The chemical problem at this site on the PAZ domain of human Piwi-like protein 1 was to cover a patch of aromatic side chains while accommodating charges of both signs around it. Aspartates and glutamates shared the surface with lysines, so an antibody Fv had to match the charge locally. All structures and binding outcomes were computed, not measured.

Target sequence: TVLDFMFNFYHQTEEHKFQEQVSKELIGLVVLTKYNNKTYRVDDIDWDQNPKSTFKKADGSEVSFLEYYRKQYNQEITDLKQPVLVSQPKRRRGPGGTLPGPAMLIPELCYLTG

Starting Fv: VH: QVQLVQSGAEVKKPGSSVKVSCKASGYISIFSVVSWVRQAPGQGLEWMGRIIPSRGTTNYAQKFQGRVTITADKSTSTAYMELSSLRSEDTAVYYCARWPPWTPRGGSEEYWGQGTTVTVSS VL: QSVLTQPPSASGTPGQRVTISCSGSSSNFDYADVNWYQQLPGTAPKLLIYDDDERERGVPDRFSGSKSGTSASLAISGLQSEDEADYYCAAWIHSLRIWVFGGGIKLTVL

The predicted pose of the binder on its target:
Amino acid sequence: TVLDFMFNFYHQTEEHKFQEQVSKELIGLVVLTKYNNKTYRVDDIDWDQNPKSTFKKADGSEVSFLEYYRKQYNQEITDLKQPVLVSQPKRRRGPGGTLPGPAMLIPELCYLTG
Amino acid sequence: QVQLVQSGAEVKKPGSSVKVSCKASGYISIFSVVSWVRQAPGQGLEWMGRIIPSRGTTNYAQKFQGRVTITADKSTSTAYMELSSLRSEDTAVYYCARWPPWTPRGGSEEYWGQGTTVTVSS
Amino acid sequence: QSVLTQPPSASGTPGQRVTISCSGSSSNFDYADVNWYQQLPGTAPKLLIYDDDERERGVPDRFSGSKSGTSASLAISGLQSEDEADYYCAAWIHSLRIWVFGGGIKLTVL
């Protein structure tokens, strides 16, 4: 998983340089989500969010990533401190003419491609 | 050894501004998160805001939105907090704090500056 | 926004276990990350517990944190005279990306 990659990379890096150096390795790569087999390019890492972070669903309710993946995909996230990957929509608008929001991905649930 | 060293005490008049500095020493850069927290005499801790210098992003407590500006200078490893339109109730000790970035190892050493006393008197 | 509520004081005797509480609103607190801080007079605060229940490096294991529902707790076992201090909870509100401090609690060791 991308999380396994981050753990292994940590062992090869000075602690205070880890976030910068792992970002250089991950940003621009394509990952595969194991729960729905979709691919995304990693555009950023959000170090302020983790699986306990919340977002608003289309109906306006708030849910954590932890709760969402458990209910929607029957996936149990085990590392609650990992950061969130960000994948920006490219250039197309979704239904209704609005640009889709960024995809927020959990490293534990993603595989590196290549 | 990492240290956070803040600028010296200041006495200000109501309506003026104050800018407090917080310099990190050692090999630690300001690429982590730097927060500002104040404590009025005899009162509790009050979080004011933070900056993530590597991204340039800031977040402020609603109470200080519009009056506080937090900046950082990566070349000098120094963060700054500027509070404008000062009032007597802004009299407090102002602390900077640095939280290290997330790593797989977990654990953290949060560092605090020594505090800067700002007195606002009419 | 919600404030964090702490009782203003607590007390205990050496060797006892004391529990210090912190409460917030259910909508913000259920997903918040809670830190605990110790502050001795005239000094900067010191982080004891982060992420609800993780001890900071160098903090004795007689300090422990927990969180359930709208309440978080700091437990101090084997109470010592040097534990006399002010204790603050702080919550990281993920949706707003801000910290909120509780009002603090003065712990007296009798």
């Amino acid at each position: 998983t991308v999380l396994d990659f981050m753990f292994n990379f940590y062992h090869q890096t000075e602690e205070h340089k880890f976030q910068e150096q792992v970002s250089k390795e991950l940003i621009g790569l394509v990952v595969l989500t194991k729960y729905n087999n979709k691919t995304y390019r990693v555009d950023d890492i959000d170090w302020d969010q983790n699986p306990k972070s919340t977002f608003k669903k289309a109906d306006g309710s708030e849910v954590s990533f932890l709760e969402y993946y458990r209910k929607q995909y029957n996936q149990e996230i085990t590392d609650l401190k990992q950061p969130v990957l960000v994948s920006q929509p490219k250039r197309r608008r979704g239904p209704g003419g609005t640009l889709p929001g960024p995809a927020m991905l959990i490293p534990e649930l993603c595989y590196l491609t290549g | 050894q990492v240290q956070l060293v803040q600028s010296g005490a200041e006495v200000k008049k109501p309506g003026s501004s104050v800018k407090v500095s917080c310099k990190a020493s050692g090999y630690i850069s300001i690429f982590s998160v730097v927060s500002w927290v104040r404590q009025a005499p005899g009162q509790g801790l009050e979080w004011m805001g933070r900056i993530i210098p590597s991204r340039g992003t800031t977040n402020y407590a609603q109470k200080f939105q519009g009056r506080v500006t937090i900046t950082a200078d990566k070349s000098t490893s120094t963060a700054y907090m500027e509070l404008s339109s000062l009032r007597s109730e802004d009299t407090a000790v102002y602390y900077c704090a640095r939280w290290p970035p997330w790593t797989p190892r977990g654990g953290s050493e949060e560092y605090w500056g020594q505090g800067t006393t700002v007195t606002v008197s009419s | 926004q919600s404030v964090l509520t702490q009782p203003p004081s607590a007390s205990g005797t050496p060797g006892q276990r004391v529990t210090i509480s912190c409460s917030g609103s259910s909508s913000n607190f259920d997903y918040a990350d809670v830190n605990w801080y110790q502050q001795l007079p005239g000094t900067a605060p010191k982080l004891l517990i982060y992420d609800d229940d993780e001890r900071e490096r160098g903090v004795p294991d007689r300090f422990s944190g927990s969180k359930s529902g709208t309440s978080a707790s700091l437990a101090i076992s084997g109470l010592q005279s040097e534990d006399e201090a002010d204790y603050y909870c702080a919550a990281w509100i993920h949706s707003l990306r801000i910290w909120v401090f509780g009002g603090g609690i003065k712990l007296t060791v009798l």

Numbering runs sequentially along each chain. Antibody residues are always marked heavy or light, and all others belong to the target. In the starting design, the first running best, heavy W102 and heavy P104 of CDR-H3 lay against the aromatic patch around F7 and F18. Antibody arginines paired with D44 and D48, and light-chain carboxylates with K52 and K81.

## Mutant 1

Heavy F31→K replaced a ring that grazed E20, and light H94→N replaced a histidine that rested on K52 and hydrogen-bonded to S53. Computed binding hardly changed, and the starting design was retained. Heavy K31 lay against Q19 and light N94 hydrogen-bonded to S53 and T54, but lost salt bridges to D48 and K81 may have offset these gains.

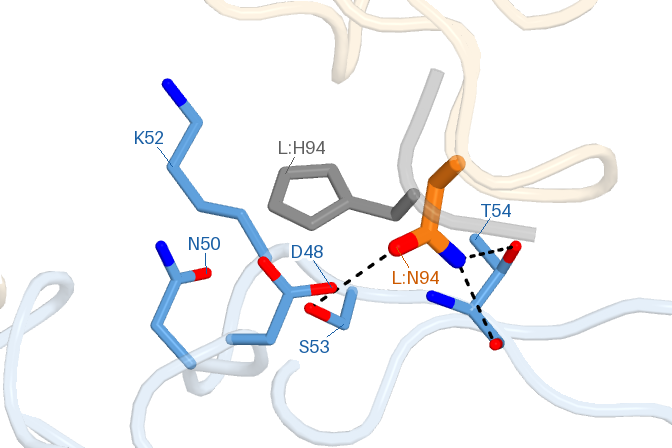
Light H94→N near K52, S53 and T54, with the old side chain gray, the new one orange and target residues blue. Throughout, dashed lines are the polar contacts of just the one model drawn; the text goes by what most predictions agree on, which may be fewer bonds.

## Mutant 2

Heavy Y27→A removed a ring that contacted H16, while heavy P104→M altered a residue seated on F7, Y10 and F18. The mutant ranked lower. It could not be placed reliably on the target, so lost packing or a less rigid CDR-H3 remained only possible explanations.

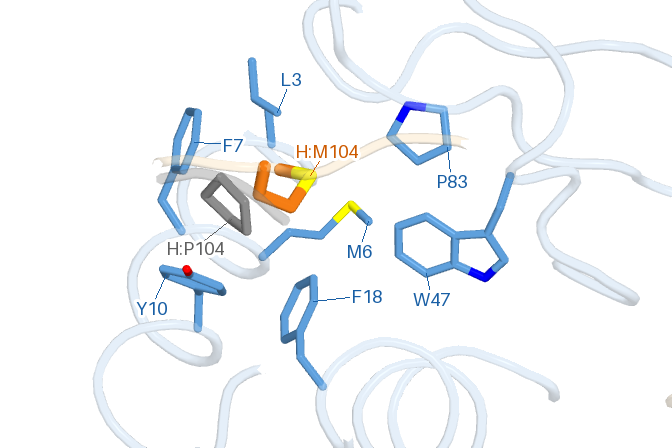
Heavy P104→M with F7, Y10, F18 and W47.

## Mutant 3

Heavy F31→Y added a hydroxyl to the ring beside E20, and heavy P101→L replaced a proline lying against Q19. The pair came out ahead in the prediction and became the running best. Heavy Y31 packed against Q19, E20 and W47, and heavy L101 against W47 and D48. Fuller burial of the target tryptophan probably helped, although neither substitution was tested alone.

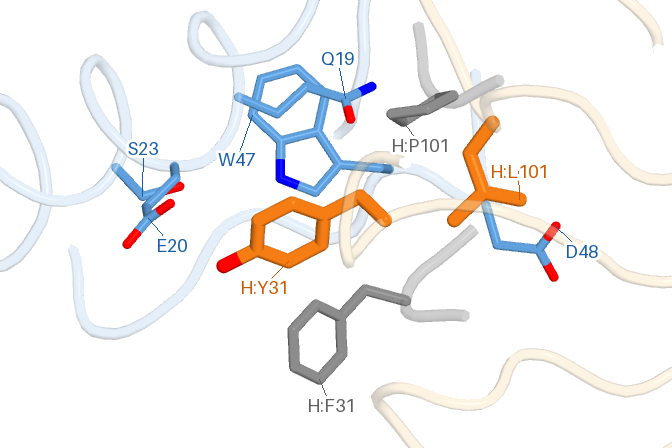
Heavy F31→Y and heavy P101→L near Q19, E20, W47 and D48, with the old binder laid onto the new pose.

## Mutant 4

Heavy P53→L, heavy P100→E and heavy G107→I changed residues with no lasting target contact. Predicted binding was weaker. Heavy E100 and heavy I107 only skimmed the helix around E15, and heavy R55 lost its hydrogen bond to the I45 backbone. Replacing prolines and a glycine may have disturbed the loop shapes.

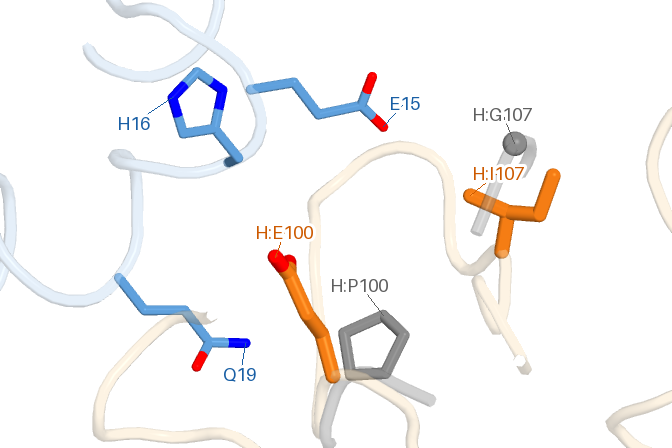
Heavy P100→E and heavy G107→I near E15, H16 and Q19.

## Mutant 5

Heavy Y31→G and heavy L101→V cut back side chains covering W47, and heavy P100→S changed a noncontacting residue. The mutant ranked level with the running best and was not kept. Heavy G31 scarcely reached W47, but heavy V101 still touched it and made a backbone hydrogen bond to Q19, which may have compensated for the missing ring.

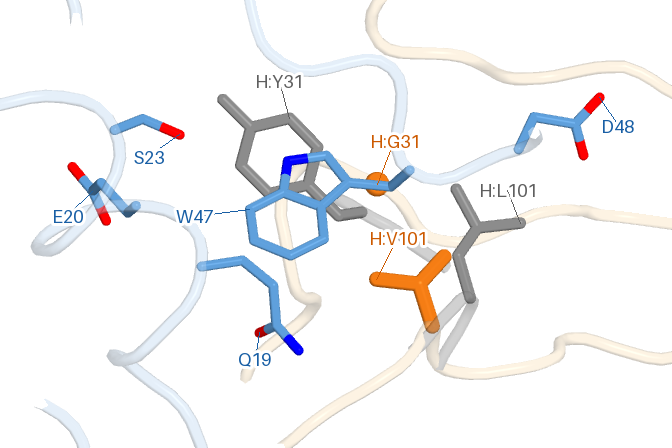
Heavy L101→V and heavy Y31→G near Q19, E20 and W47.

## Mutant 6

Heavy L101→W enlarged the residue on W47 and D48. Light Y31→K replaced a hydrogen-bond partner of E67, and light H94→N a contact with K52 and S53. Computed binding went down sharply, and no dependable pose emerged. Since light N94 had been tolerated earlier, crowding by the indole or repulsion between the new lysine and K52 seemed likelier causes.

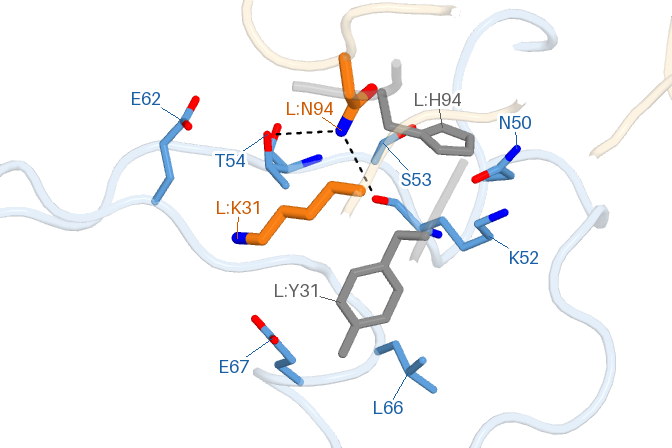
Light H94→N and light Y31→K with K52, S53 and E67.

## Mutant 7

Heavy I52→V shortened a side chain resting on D48, heavy T103→Y enlarged one that brushed Y10 and E15, and heavy I28→T changed one then out of contact. Predicted binding was much stronger, and all three entered the running best. Heavy V52 only grazed D48, and the other new residues made no persistent contact, so their own interactions did not explain the gain. A new salt bridge from heavy R55 to D46 may have contributed, although heavy E109 also came close to the like-charged E15.

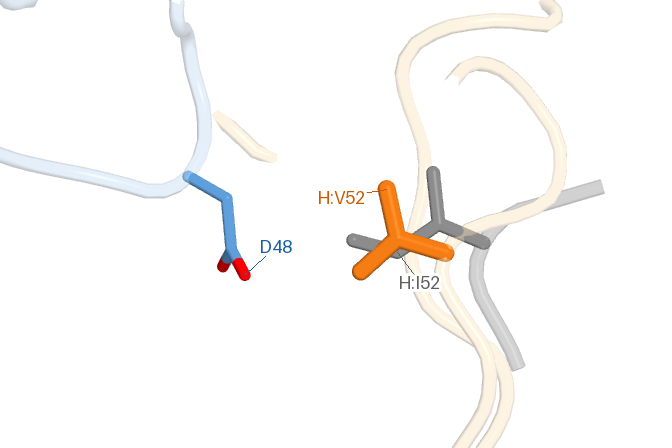
Heavy I52→V beside D48.

## Mutant 8

Light Y31→D removed a ring that lay against K52 and hydrogen-bonded to S64, while heavy S108→L changed a residue clear of the target. The prediction barely moved, and the running best stood. Light D31 lost the ring's contacts but kept a backbone hydrogen bond to K52, suggesting that the ring was dispensable.

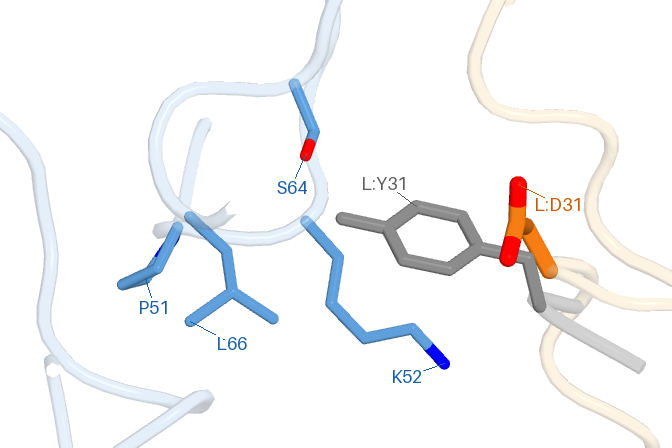
Light Y31→D near K52 and S64.

## Mutant 9

Heavy E109→K reversed the charge next to E15, accompanied by light D30→E and light W92→E at noncontacting positions. This mutant came out slightly behind in the prediction. Heavy K109 formed a salt bridge with E15, but the bridge to D46 and hydrogen bonds to K52 and K81 disappeared. Those losses, perhaps caused by replacing light W92, may have outweighed the new ion pair.

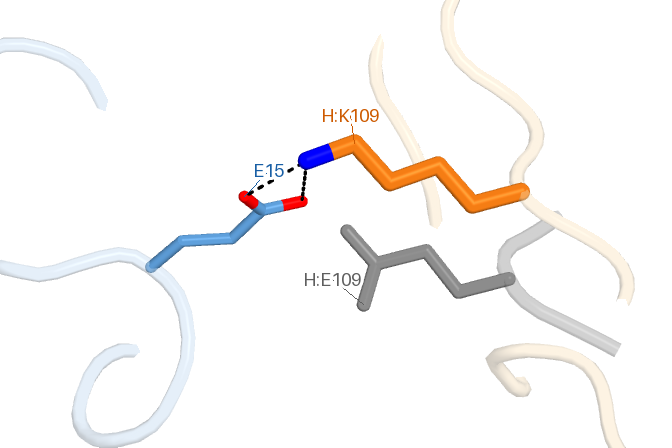
Heavy E109→K beside E15.

## Mutant 10

Heavy Y31→G deleted the ring covering Q19, E20 and W47, while heavy G107→I and light D30→G altered residues off the interface. The mutant ranked far lower. The pose shifted, heavy G31 merely brushed Q19, heavy L101 left W47, and the D46 salt bridge broke. Uncovering W47 and redistributing flexible glycines plausibly unseated the loops.

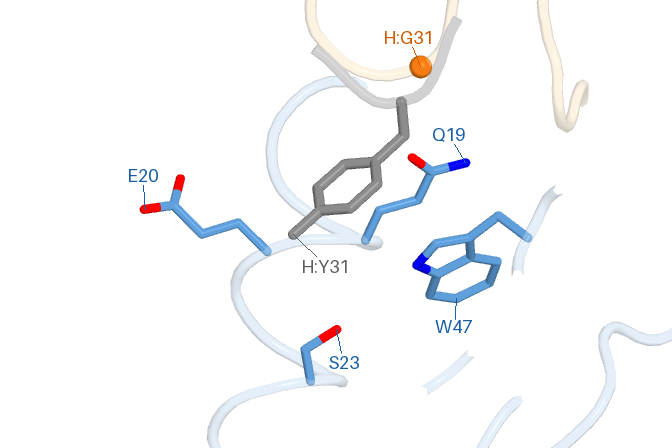
Heavy Y31→G near Q19, E20 and W47.

## Mutant 11

Heavy Y31→G removed the same ring from Q19, E20 and W47, now with heavy V52→A at the edge of D48. Computed binding went down. Heavy G31 made a backbone hydrogen bond to Q19 and heavy A52 settled against D48, but heavy W102 lost its bond to the K81 backbone. The missing ring was a likely cause, this time without the CDR-H3 changes that may have compensated in mutant 5.

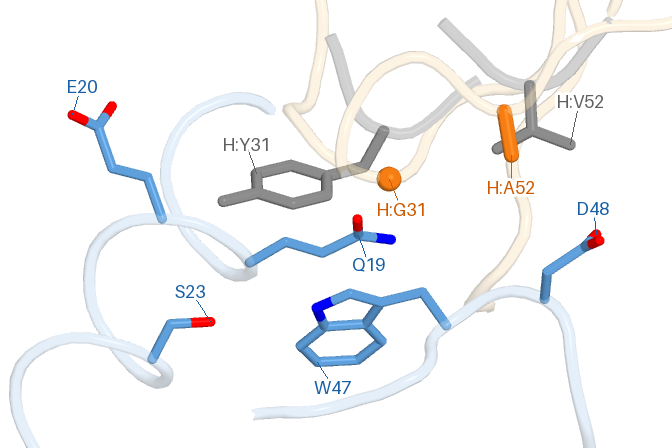
Heavy Y31→G and heavy V52→A near Q19, W47 and D48.

## Mutant 12

Light Y31→L replaced the ring on K52 and S64, and heavy W99→E and light E56→Y changed residues lacking stable contacts. Predicted binding was essentially unchanged, and the set was not adopted. Light L31 preserved the backbone bond to K52. New packing of heavy Y103 on K81 and light S95 on T54 may have balanced the contacts lost at S64 and E20.

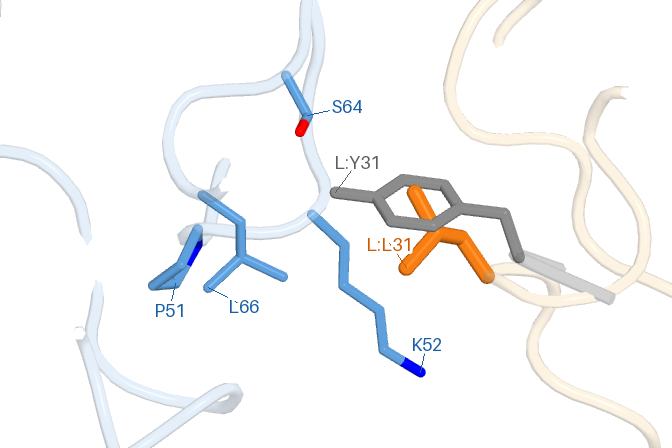
Light Y31→L near K52 and S64.

## Mutant 13

Light Y31→L, at the contact with K52 and S64, and the noncontacting light E56→Y were next combined with heavy E109→K beside E15. The set was predicted to stabilize the complex and became the running best. Heavy K109 paired with E15, light L31 packed against K52, and light D33 gained a salt bridge to K81, although the D46 bridge was lost. Comparison with mutant 12 suggested that turning repulsion into attraction helped, but that mutant also carried heavy W99→E, so the lysine's effect was not isolated.

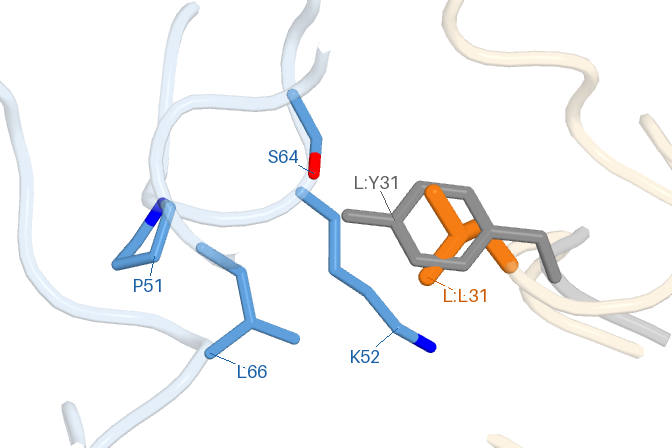
Light Y31→L with P51, K52, S64 and L66.

## Mutant 14

Light L31→D replaced the leucine on K52, while heavy W99→E and light W92→G removed tryptophans with no regular target contact. Predicted binding was far weaker. Light D31 lost its backbone bond and only skirted K52 and T54. Both acidic substitutions had been tolerated in other combinations, which pointed tentatively to light W92 as a support for the surrounding loops.

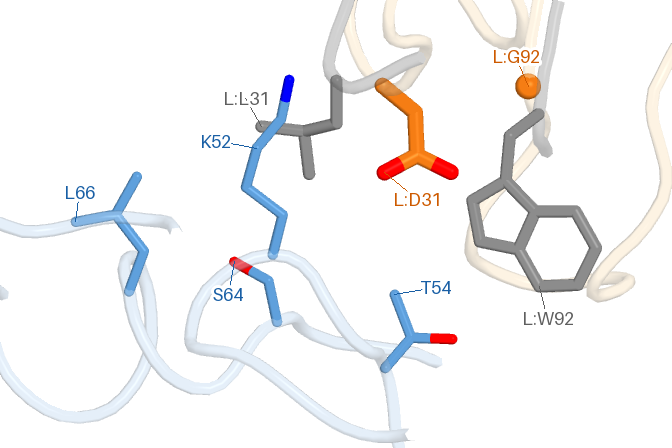
Light L31→D and light W92→G with K52 and T54.

## Mutant 15

Heavy K109→Y replaced the partner of E15, light D52→W a carboxylate at the fringe of K52, and light S95→Y a serine touching T54. The mutant came out far behind in the prediction. Heavy Y109 lay against E15 without an ion pair, light W52 hardly reached K52, and light Y95 met E62 instead of T54. Light L31 also lost its bond to K52. Aromatic bulk apparently suited this polar rim poorly.

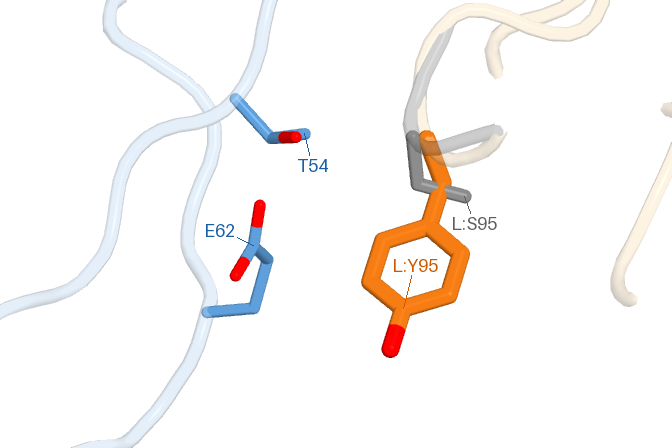
Light S95→Y near T54 and E62.

## Mutant 16

Heavy R55→Y replaced the arginine holding D44 and the I45 backbone, heavy K109→E reversed the charge paired with E15, and light H94→W enlarged a residue on K52. Together they were predicted to destabilize the complex. Heavy Y55 hydrogen-bonded to the W47 backbone and light W94 spread over N50, K52 and S53. These contacts probably could not repay the lost salt bridges and renewed repulsion at E15.

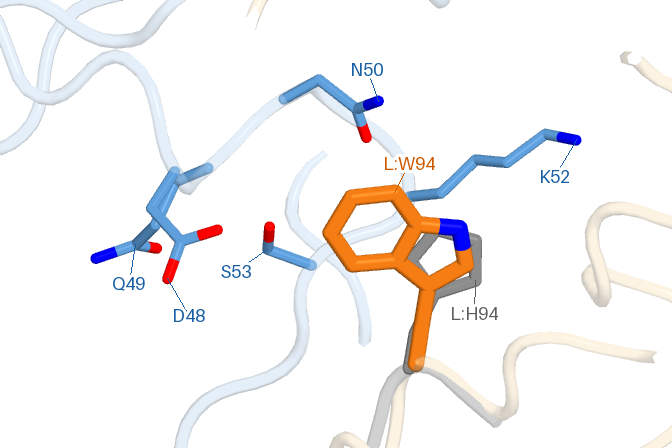
Light H94→W near N50, K52 and S53.

## Mutant 17

Heavy P53→L, heavy G107→R and light L96→P all fell at positions without sustained target contact. Computed binding went down slightly. The new residues also stayed clear of the target, and contacts elsewhere were traded, including a salt bridge gained at D46 and another lost at K81. No clear cause emerged.

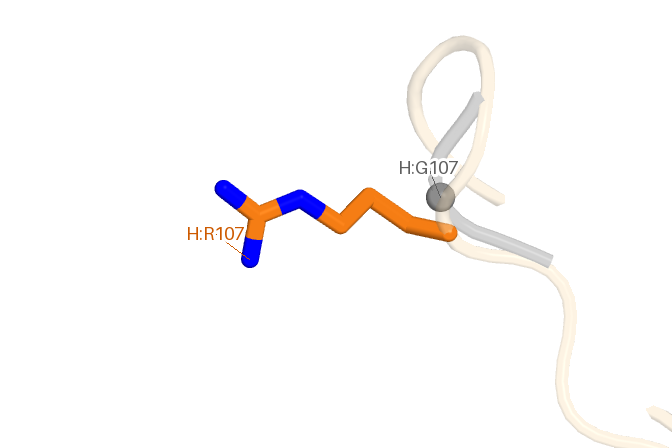
Heavy G107→R, with no target residue near enough to be drawn.

## Mutant 18

Heavy S54→L, heavy W99→E and light D30→E likewise changed noncontacting residues. The mutant ranked about the same, leaving the running best in place. None of the new side chains engaged the target, which may explain the tolerance, although contacts with F7, I45 and K81 were lost elsewhere.

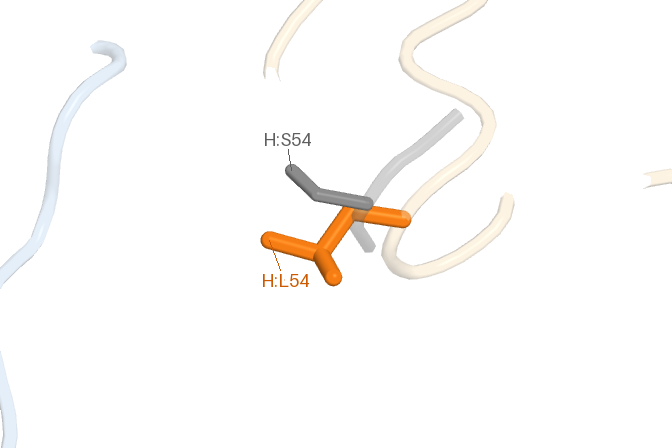
Heavy S54→L, with no target residue close enough to appear.

## The best design and what the predictions favored

Mutant 13 was the best overall and ranked far higher than the start. It carried I28→T, F31→Y, I52→V, P101→L, T103→Y and E109→K in the heavy chain, and Y31→L and E56→Y in the light chain.

Final Fv: VH: QVQLVQSGAEVKKPGSSVKVSCKASGYTSIYSVVSWVRQAPGQGLEWMGRIVPSRGTTNYAQKFQGRVTITADKSTSTAYMELSSLRSEDTAVYYCARWPLWYPRGGSKEYWGQGTTVTVSS VL: QSVLTQPPSASGTPGQRVTISCSGSSSNFDLADVNWYQQLPGTAPKLLIYDDDERYRGVPDRFSGSKSGTSASLAISGLQSEDEADYYCAAWIHSLRIWVFGGGIKLTVL

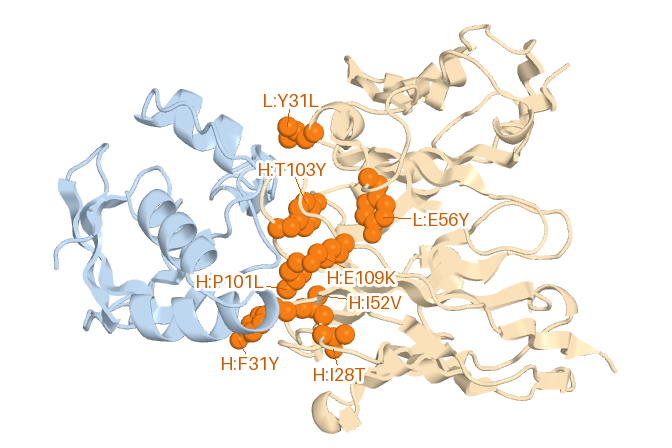
The final complex, with the target pale blue, the binder pale orange and side chains that differ from the start as orange spheres.

The predictions favored a hydrophobic center. Heavy W102, which was never varied, contacted F7, Y10, F18 and W47, with heavy P104 on Y10 and heavy Y103 on K81. A tyrosine at heavy 31 and a medium aliphatic residue at heavy 101 extended the cover over W47.

Around that center, they favored locally complementary charge: heavy K109 for E15, heavy R55 for D44, heavy R50 and light R97 for D48, light D33 for K52 and K81, and light D51 for K81. At light 31, tyrosine, leucine and aspartate were each accepted where the backbone bond to K52 survived.

Lower-ranked combinations argued against an acid facing E15, bulky aromatics in place of salt bridges, and glycine at heavy 31 without nearby compensation. They also suggested caution in replacing heavy P104, heavy G107 or light W92, which may shape the loops. Because every mutant combined substitutions, these preferences for individual positions remained inferences.